# Side-chain changes in a minibinder against a bacterial SHSP domain

The target is a bacterial protein containing a small heat shock protein (SHSP) domain, and the sequence shown may be only part of it.

Target sequence: MEKTKLVPPVDVYETGDKYILVLDMPGADKEKIEVTAENEKLTVKGTAAVVSEEWTPLSSEFALGDYFREFTIGHKIDQEKIDAKYDNGVLTVELGKSELAKPRKIEVKLN

Starting 63-residue minibinder: MKIFVEKDFLKIELEGRVLYLPLRRRADGEPRTGTFIVPLPPDGRLLKIIFKDNKIIIYEKKQ

Computed backbone of the complex, before any changes:
């Protein structure tokens, strides 16, 4: 039986120096979350965590699944400035802007 | 077992006890997912709770 691939919901935020993606990926194994950037694509993958035998189910209203989501990222993203953190079922990906995409203060010359 | 999805918290009624868990919201206003490991008062048994789309999974730690 084929596993269901889930598409995590995402919020996108922008600051002066970065973009921030916040993805809902409950039940993923934190050691099997992959965030890769290649060929102007950002790929996010997660694998459903295996429930260890030290835990006994009390209630189960849905099934966990694997996650996949792909984003197009342009030249405005410095692929050397990508950071990711997974906490409490939520993946946060920060995408640093390239230096050419950042606002800069223009020095005003006198005279 | 009953769950109540409030503005800023998730309320769970389980085994005659009540748990309150923090709840964040996504940009569209829908409840954000959460994973919690919390004790169940008064005996302190550990629960793992996964919340998604107004549904939950609950595990209890053995022993």
């Amino acid at each position: 039986m084929e596993k269901t691939k889930l598409v995590p919901p995402v919020d996108v935020y922008e600051t002066g120096d970065k973009y921030i993606l916040v993805l809902d990926m409950p039940g993923a194994d934190k050691e099997k979350i992959e965030v890769t950037a290649e060929n102007e694509k950002l790929t996010v993958k997660g694998t459903a965590a295996v429930v260890s035998e030290e835990w006994t189910p009390l209630s189960s209203e849905f099934a966990l699944g694997d996650y996949f989501r792909e984003f197009t990222i342009g030249h405005k993203i410095d692929q050397e400035k990508i950071d990711a953190k997974y906490d409490n079922g939520v993946l946060t990906v920060e995408l640093g802007k390239s230096e050419l995409a950042k606002p800069r203060k223009i020095e005003v010359k006198l005279n | 077992m009953k769950i109540f999805v409030e503005k800023d918290f998730l309320k769970i009624e389980l085994e005659g006890r009540v748990l309150y868990l923090p709840l964040r919201r996504r940009a569209d206003g829908e409840p954000r997912t959460g994973t919690f490991i919390v004790p169940l008062p008064p005996d302190g048994r550990l629960l793992k709770i996964i919340f998604k789309d107004n549904k939950i999974i609950i595990y209890e730690k053995k022993q």

The site has two parts. One is an acidic patch, target Asp11 and Asp24, bordered by Pro9, Pro26 and Val90. The other spans target Val51 to Leu64 and presents Glu53, Glu54, the rings of Trp55 and Phe62, and a strand edge that pairs with the binder's last strand.

All structures and outcomes here are computed, and none rests on a binding measurement. Each round applies its changes to the running best, initially the starting binder.

## 1. R24H, P31D and K52R

Binder loop residues Arg24 and Pro31 graze target Val90 and Asp24, respectively, while Lys52 in the binder's fifth strand rests on target Pro26 and Phe62. The combination is predicted to be deleterious and is discarded.

His24 packs against target Val90 and Arg52 keeps the lysine's partners, but Asp31 makes no lasting contact. Binder Arg32 loses its salt bridges to target Asp11 and Asp24, perhaps because replacing the adjacent proline with an acid unsettles the loop.

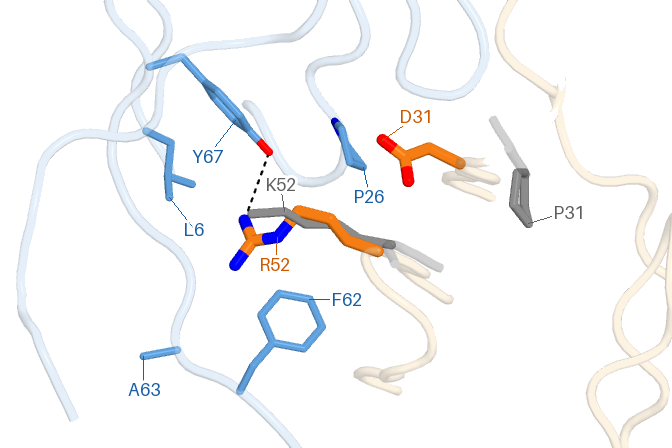
K52R and P31D are shown with old side chains in gray, new ones in orange, and target Leu6, Pro26, Phe62, Ala63 and Tyr67 in blue. In every panel, a dashed line is a polar contact in that particular model; the discussion ignores those that don't recur across predictions.

## 2. K52E and E60N

Binder Lys52 lies against target Pro26 and Phe62. Glu60, in the binder's last strand, pairs with the backbone of target Thr56 and touches Leu58. These changes are predicted to be neutral, so the running best stands.

Glu52 keeps the same packing, and Asn60 adds hydrogen bonding to target Thr56. That gain may be offset by binder Lys62 losing contact with target Glu53 and backbone pairing with Glu54.

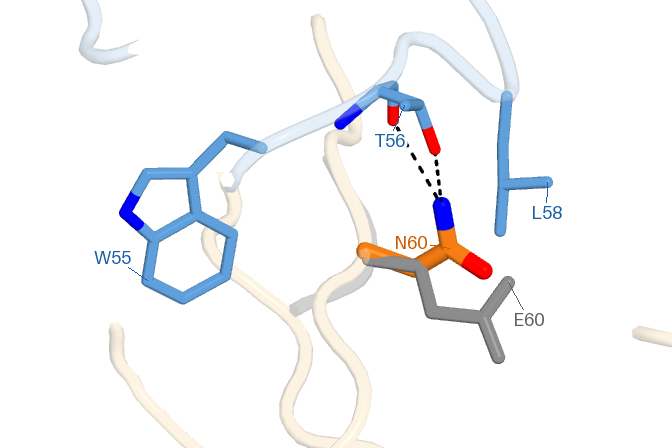
E60N is shown with target Trp55, Thr56 and Leu58.

## 3. R32F, F51G and E60S

Binder loop residue Arg32 forms salt bridges with target Asp11 and Asp24 and touches Val90. Binder Phe51, in the fifth strand, skims target Pro26, and binder Glu60 pairs with target Thr56. Predicted to be deleterious, the set is dropped.

Ser60 preserves the pairing and Gly51 stays marginal, but Phe32 has no stable partner. Lost charge pairing is a plausible cause, although glycine may also weaken the strand.

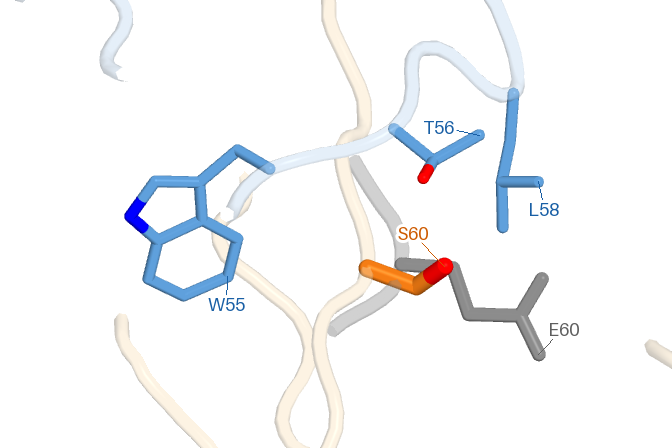
E60S appears beside target Trp55, Thr56 and Leu58.

## 4. R24I, R26G and T33K

Among the binder's loop residues, Arg24 grazes target Val90, Arg26 touches target Pro9 and forms a salt bridge with Asp24, and Thr33 contacts target Asp24 and Pro26. This round is predicted to be strongly deleterious and is not kept.

Ile24 makes no lasting contact, and Gly26 only brushes target Asp11. Lys33 retains the packing but loses the backbone hydrogen bond to target Asp24. The added lysine apparently cannot replace an arginine that reaches the acidic patch.

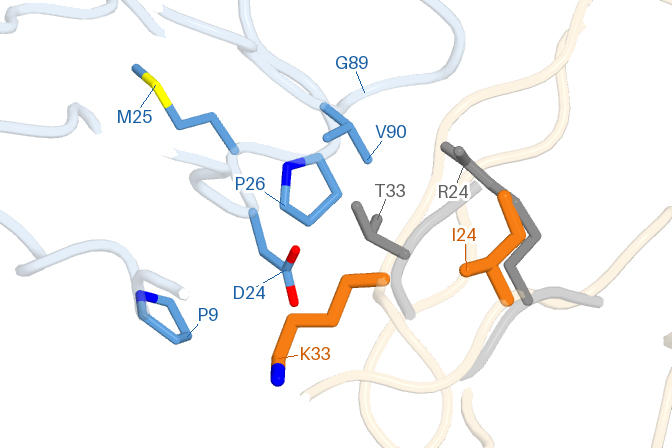
T33K and R24I are drawn with target Pro9, Asp24, Met25, Pro26, Gly89 and Val90.

## 5. K48A and E60I

Binder Lys48, in the fifth strand, leans on target Trp55, while binder Glu60 contacts target Thr56 and Leu58. Together the changes are predicted to be deleterious, and the starting design remains the running best.

Ala48 and Ile60 keep those partners, though alanine offers the ring less surface. Target Asp24 also loses packing with binder Arg26 and its hydrogen bond to binder Thr33, so the cause may not be local.

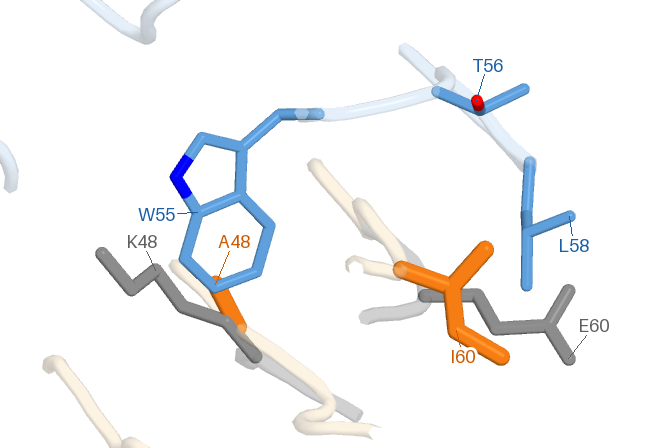
E60I and K48A are shown with target Trp55, Thr56 and Leu58.

## 6. T33G and I56A

Binder Thr33 touches target Asp24 and Pro26 and bonds to that aspartate through its backbone. Binder Ile56, in the last strand, makes backbone hydrogen bonds with target Glu61. The pair is predicted to be beneficial and is carried forward.

Gly33 and Ala56 preserve the backbone bonds. Binder Ile50 now packs against target Pro26 and Gly27, and binder Thr35 bonds to the backbone of target Gly27. Smaller side chains may let the surfaces settle closer, although neither change is tested alone.

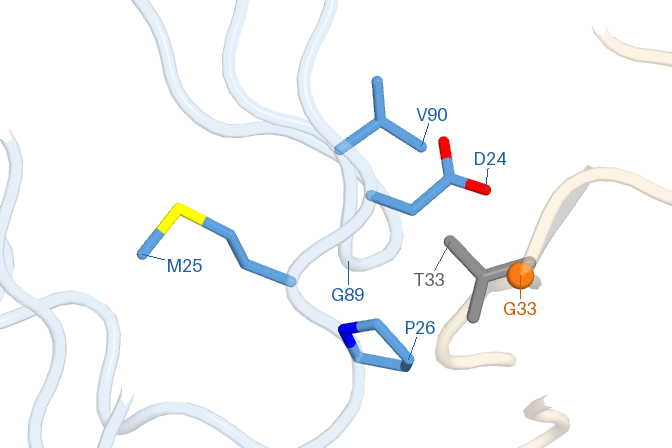
T33G is drawn with target Asp24, Met25, Pro26, Gly89 and Val90.

## 7. K48L and A56L

Binder Lys48 touches target Trp55, and binder Ala56 pairs with target Glu61. The result is predicted to be neutral, and neither change is adopted.

Leu48 reaches target Val51 as well as Trp55, while Leu56 makes the same backbone bonds as alanine. Binder Lys62 loses hydrogen bonds to target Glu53 and Glu54, possibly cancelling the added packing.

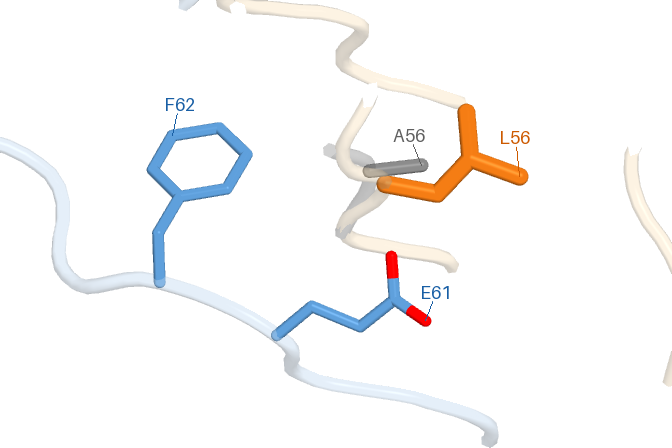
A56L appears with target Glu61 and Phe62.

## 8. L14I and F51S

Binder Leu14, in the second strand, only just reaches target Leu58, and binder Phe51 is similarly peripheral to target Pro26. The changes are predicted to be deleterious and are set aside.

Ile14 and Ser51 remain marginal, so the contacts explain little. As in round 3, removing the ring at position 51 may compromise the binder's own fold.

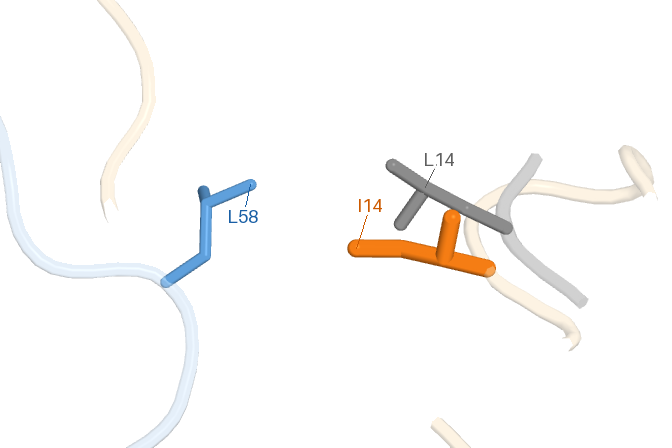
L14I is shown beside target Leu58.

## 9. R26E, K48Q and K62Q

Binder Arg26 engages target Pro9 and Asp24, and binder Lys48 touches target Trp55. Lys62, in the binder's tail, packs and hydrogen-bonds with target Glu53 and Glu54. Predicted to be strongly deleterious, this variant is discarded.

Gln48 still meets target Trp55, and Gln62 trades target Glu53 for a bond to Thr56. Glu26 places a negative charge beside target Asp24, and this switch from attraction to repulsion probably contributes.

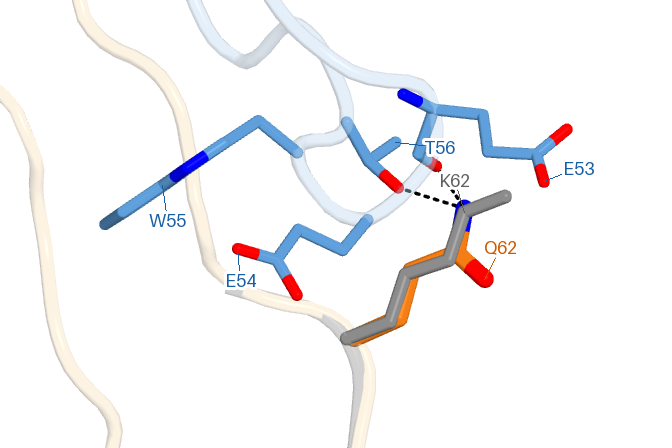
K62Q is drawn with target Glu53, Glu54, Trp55 and Thr56.

## 10. I3L, A27K and K48L

Binder Ile3, in the first strand, grazes target Glu61. Binder loop residue Ala27 bonds through its backbone to target Asp11, and binder Lys48 rests on target Trp55. The set is predicted to be beneficial, and all three changes enter the running best.

Lys27 keeps that bond, packs against target Asp11 and Tyr13, and hydrogen-bonds to the backbone of target Val12. Leu48 again adds target Val51, while Leu3 stays peripheral. A long, positive side chain suits the acidic patch, and K48L also occurs in a neutral pair, so A27K is a plausible but unproven contributor.

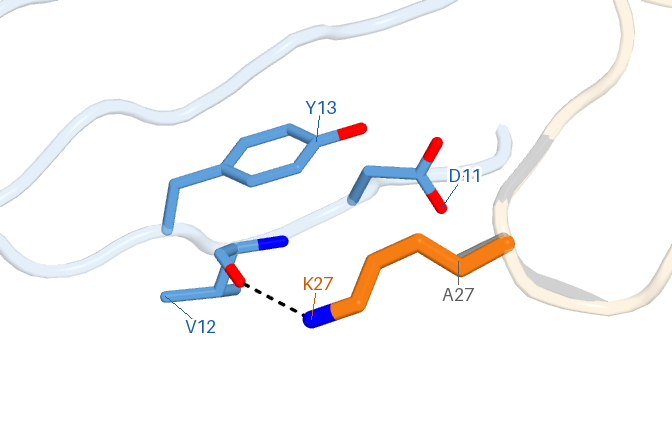
A27K appears with target Asp11, Val12 and Tyr13.

## 11. L46V, K52E and K61H

In the binder's fifth strand, Leu46 touches target Trp55 and Lys52 touches target Pro26 and Phe62. Lys61, in its last strand, contacts target Trp55 and forms a salt bridge with Glu54. The round is predicted to be deleterious and is not retained.

Val46 and His61 still meet target Trp55, and Glu52 gains a hydrogen bond to target Tyr67, but the salt bridge disappears. Because K52E is tolerated in round 2, the lost bridge or the shorter valine seems the likelier cause.

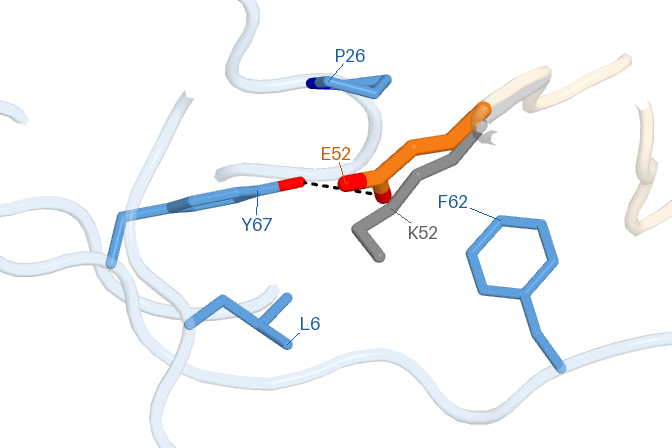
K52E is shown with target Leu6, Pro26, Phe62 and Tyr67.

## 12. R26S, L48K and K62E

Binder Arg26 contacts target Pro9 and Asp24, binder Leu48 covers target Val51 and Trp55, and binder Lys62 holds target Glu53 and Glu54. Replacing them is predicted to be strongly deleterious, leaving the running best unchanged.

Ser26 merely brushes target Asp11, Lys48 gives up target Val51, and Glu62 disengages, plausibly repelled by the target glutamates. Binder Lys27 also loses target Asp11, so both acidic regions appear less well matched.

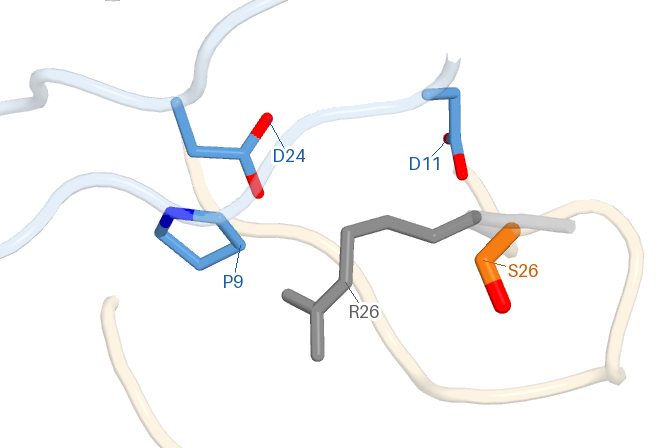
R26S is drawn with target Pro9, Asp11 and Asp24.

## 13. G33L and K62D

Binder Gly33 offers just a backbone bond to target Asp24, while binder Lys62 lies along target Glu53 and Glu54. This pair is predicted to be strongly deleterious and is dropped.

Leu33 keeps the bond and adds packing against target Pro9, Asp24 and Pro26, but Asp62 has no persistent contact. Charge repulsion at the tail is a likely factor, and bulk at position 33 may carry its own cost.

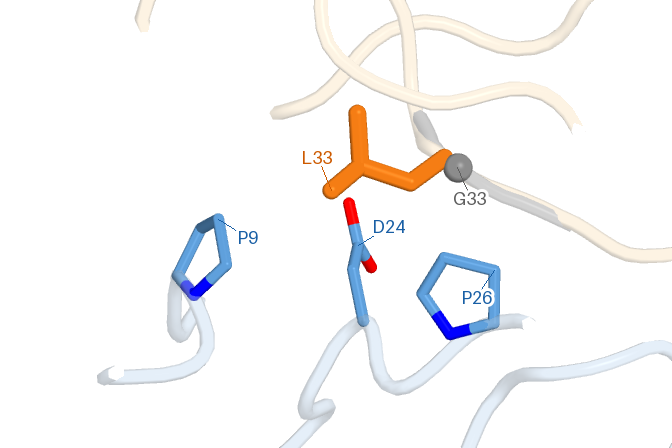
G33L appears with target Pro9, Asp24 and Pro26.

## 14. F51Y, K55N and I58L

Binder Phe51 skims target Pro26. In the binder's last strand, Lys55 touches target Glu61 and Phe62, and Ile58 pairs with target Leu58 and Ser59 while packing against that leucine. The combination is predicted to be deleterious and is not adopted.

Tyr51 packs against target Leu6, Pro26 and Phe62 and bonds to the backbone of target Val7. However, Asn55 loses target Glu61, and binder Leu58 keeps only its backbone pairing. Losses along the paired strand may outweigh the tyrosine's gains.

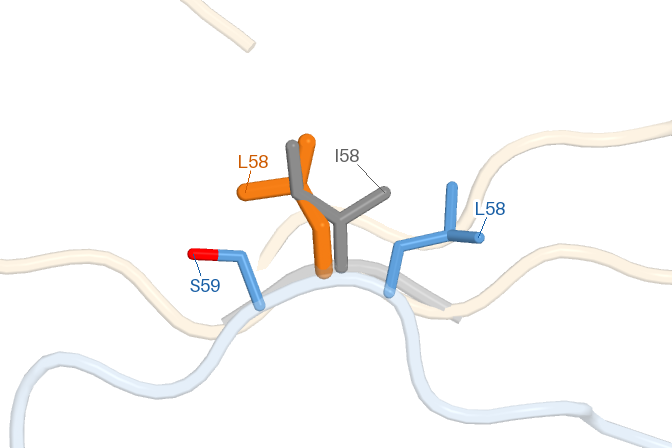
I58L is shown with target Leu58 and Ser59.

## 15. L21V, L23I and V38A

Binder Leu21 in the third strand, Leu23 in a loop and Val38 in the fourth strand all lack consistent target contact. Changing them is predicted to be beneficial, and the variant becomes the running best.

The new residues also stay off the target, and no contact is gained. The interface does not explain the result, which may reflect packing within the binder.

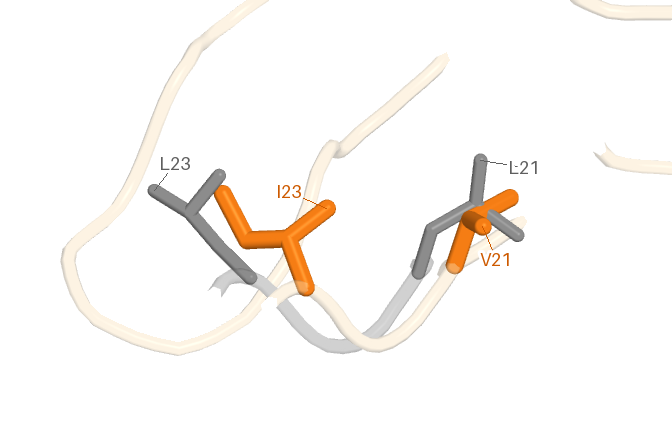
L21V and L23I are shown, with no target residue near enough to draw.

## 16. R26N and G33F

Binder Arg26 touches target Pro9 and forms a salt bridge with target Asp24, which also bonds to the backbone of binder Gly33. The changes are predicted to be strongly deleterious and are discarded.

Phe33 adds packing against target Pro9, Asp24 and Pro26, but Asn26 only grazes target Asp11. Extra nonpolar contact apparently fails to compensate for the salt bridge, and the ring may itself crowd the loop.

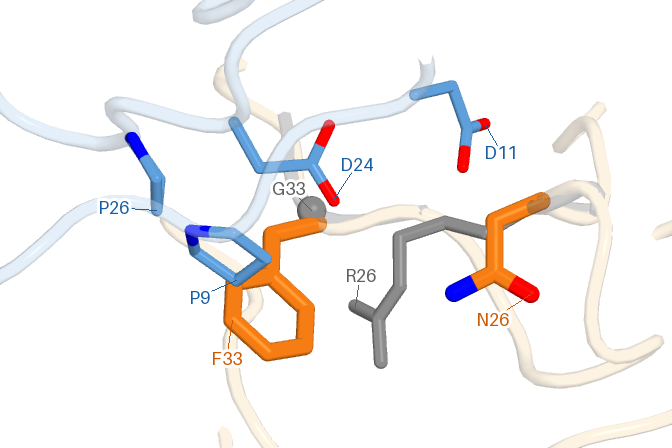
G33F and R26N are drawn with target Pro9, Asp11, Asp24 and Pro26.

## The final design

The overall best comes from round 15 and carries I3L, L21V, L23I, A27K, T33G, V38A, K48L and I56A. Together these changes are predicted to be strongly beneficial relative to the start, and the interface is modelled with confidence.

Final sequence: MKLFVEKDFLKIELEGRVLYVPIRRRKDGEPRGGTFIAPLPPDGRLLLIIFKDNKAIIYEKKQ

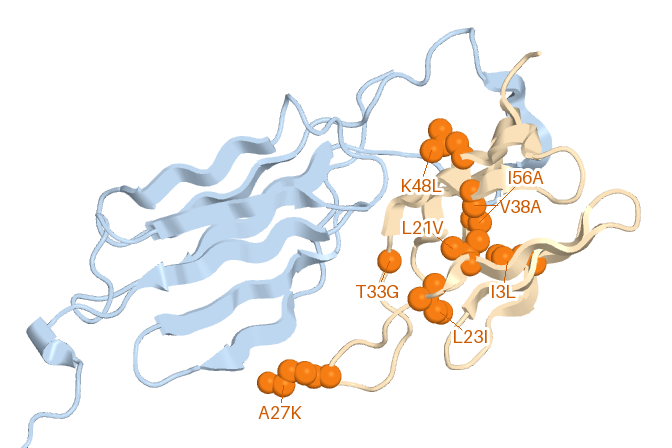
The final complex shows the target in pale blue and the binder in pale orange, with side chains that differ from the start as orange spheres.

## What the target wants from a binder

The predictions favor a positive binder loop, with Arg26, Lys27 and Arg32 facing target Asp11 and Asp24, and a compact glycine at binder position 33. They also favor binder Lys61 and Lys62 beside target Glu53 and Glu54.

Backbone pairing through binder positions 56, 58 and 60 anchors the modelled strand edge and survives varied side chains. Around it, nonpolar and aromatic residues are favored: binder Leu46, Leu48 and Tyr59 at target Trp55, and binder Ile50 and Ile57 across target Pro26, Phe62 and Leu64.

The predictions disfavor replacing binder Arg26, Arg32 or Phe51, enlarging position 33, or placing acids at positions 26, 31 or 62, although each preference is inferred from combined changes. Added packing does not rescue the designs that give up charge pairing with this acidic surface.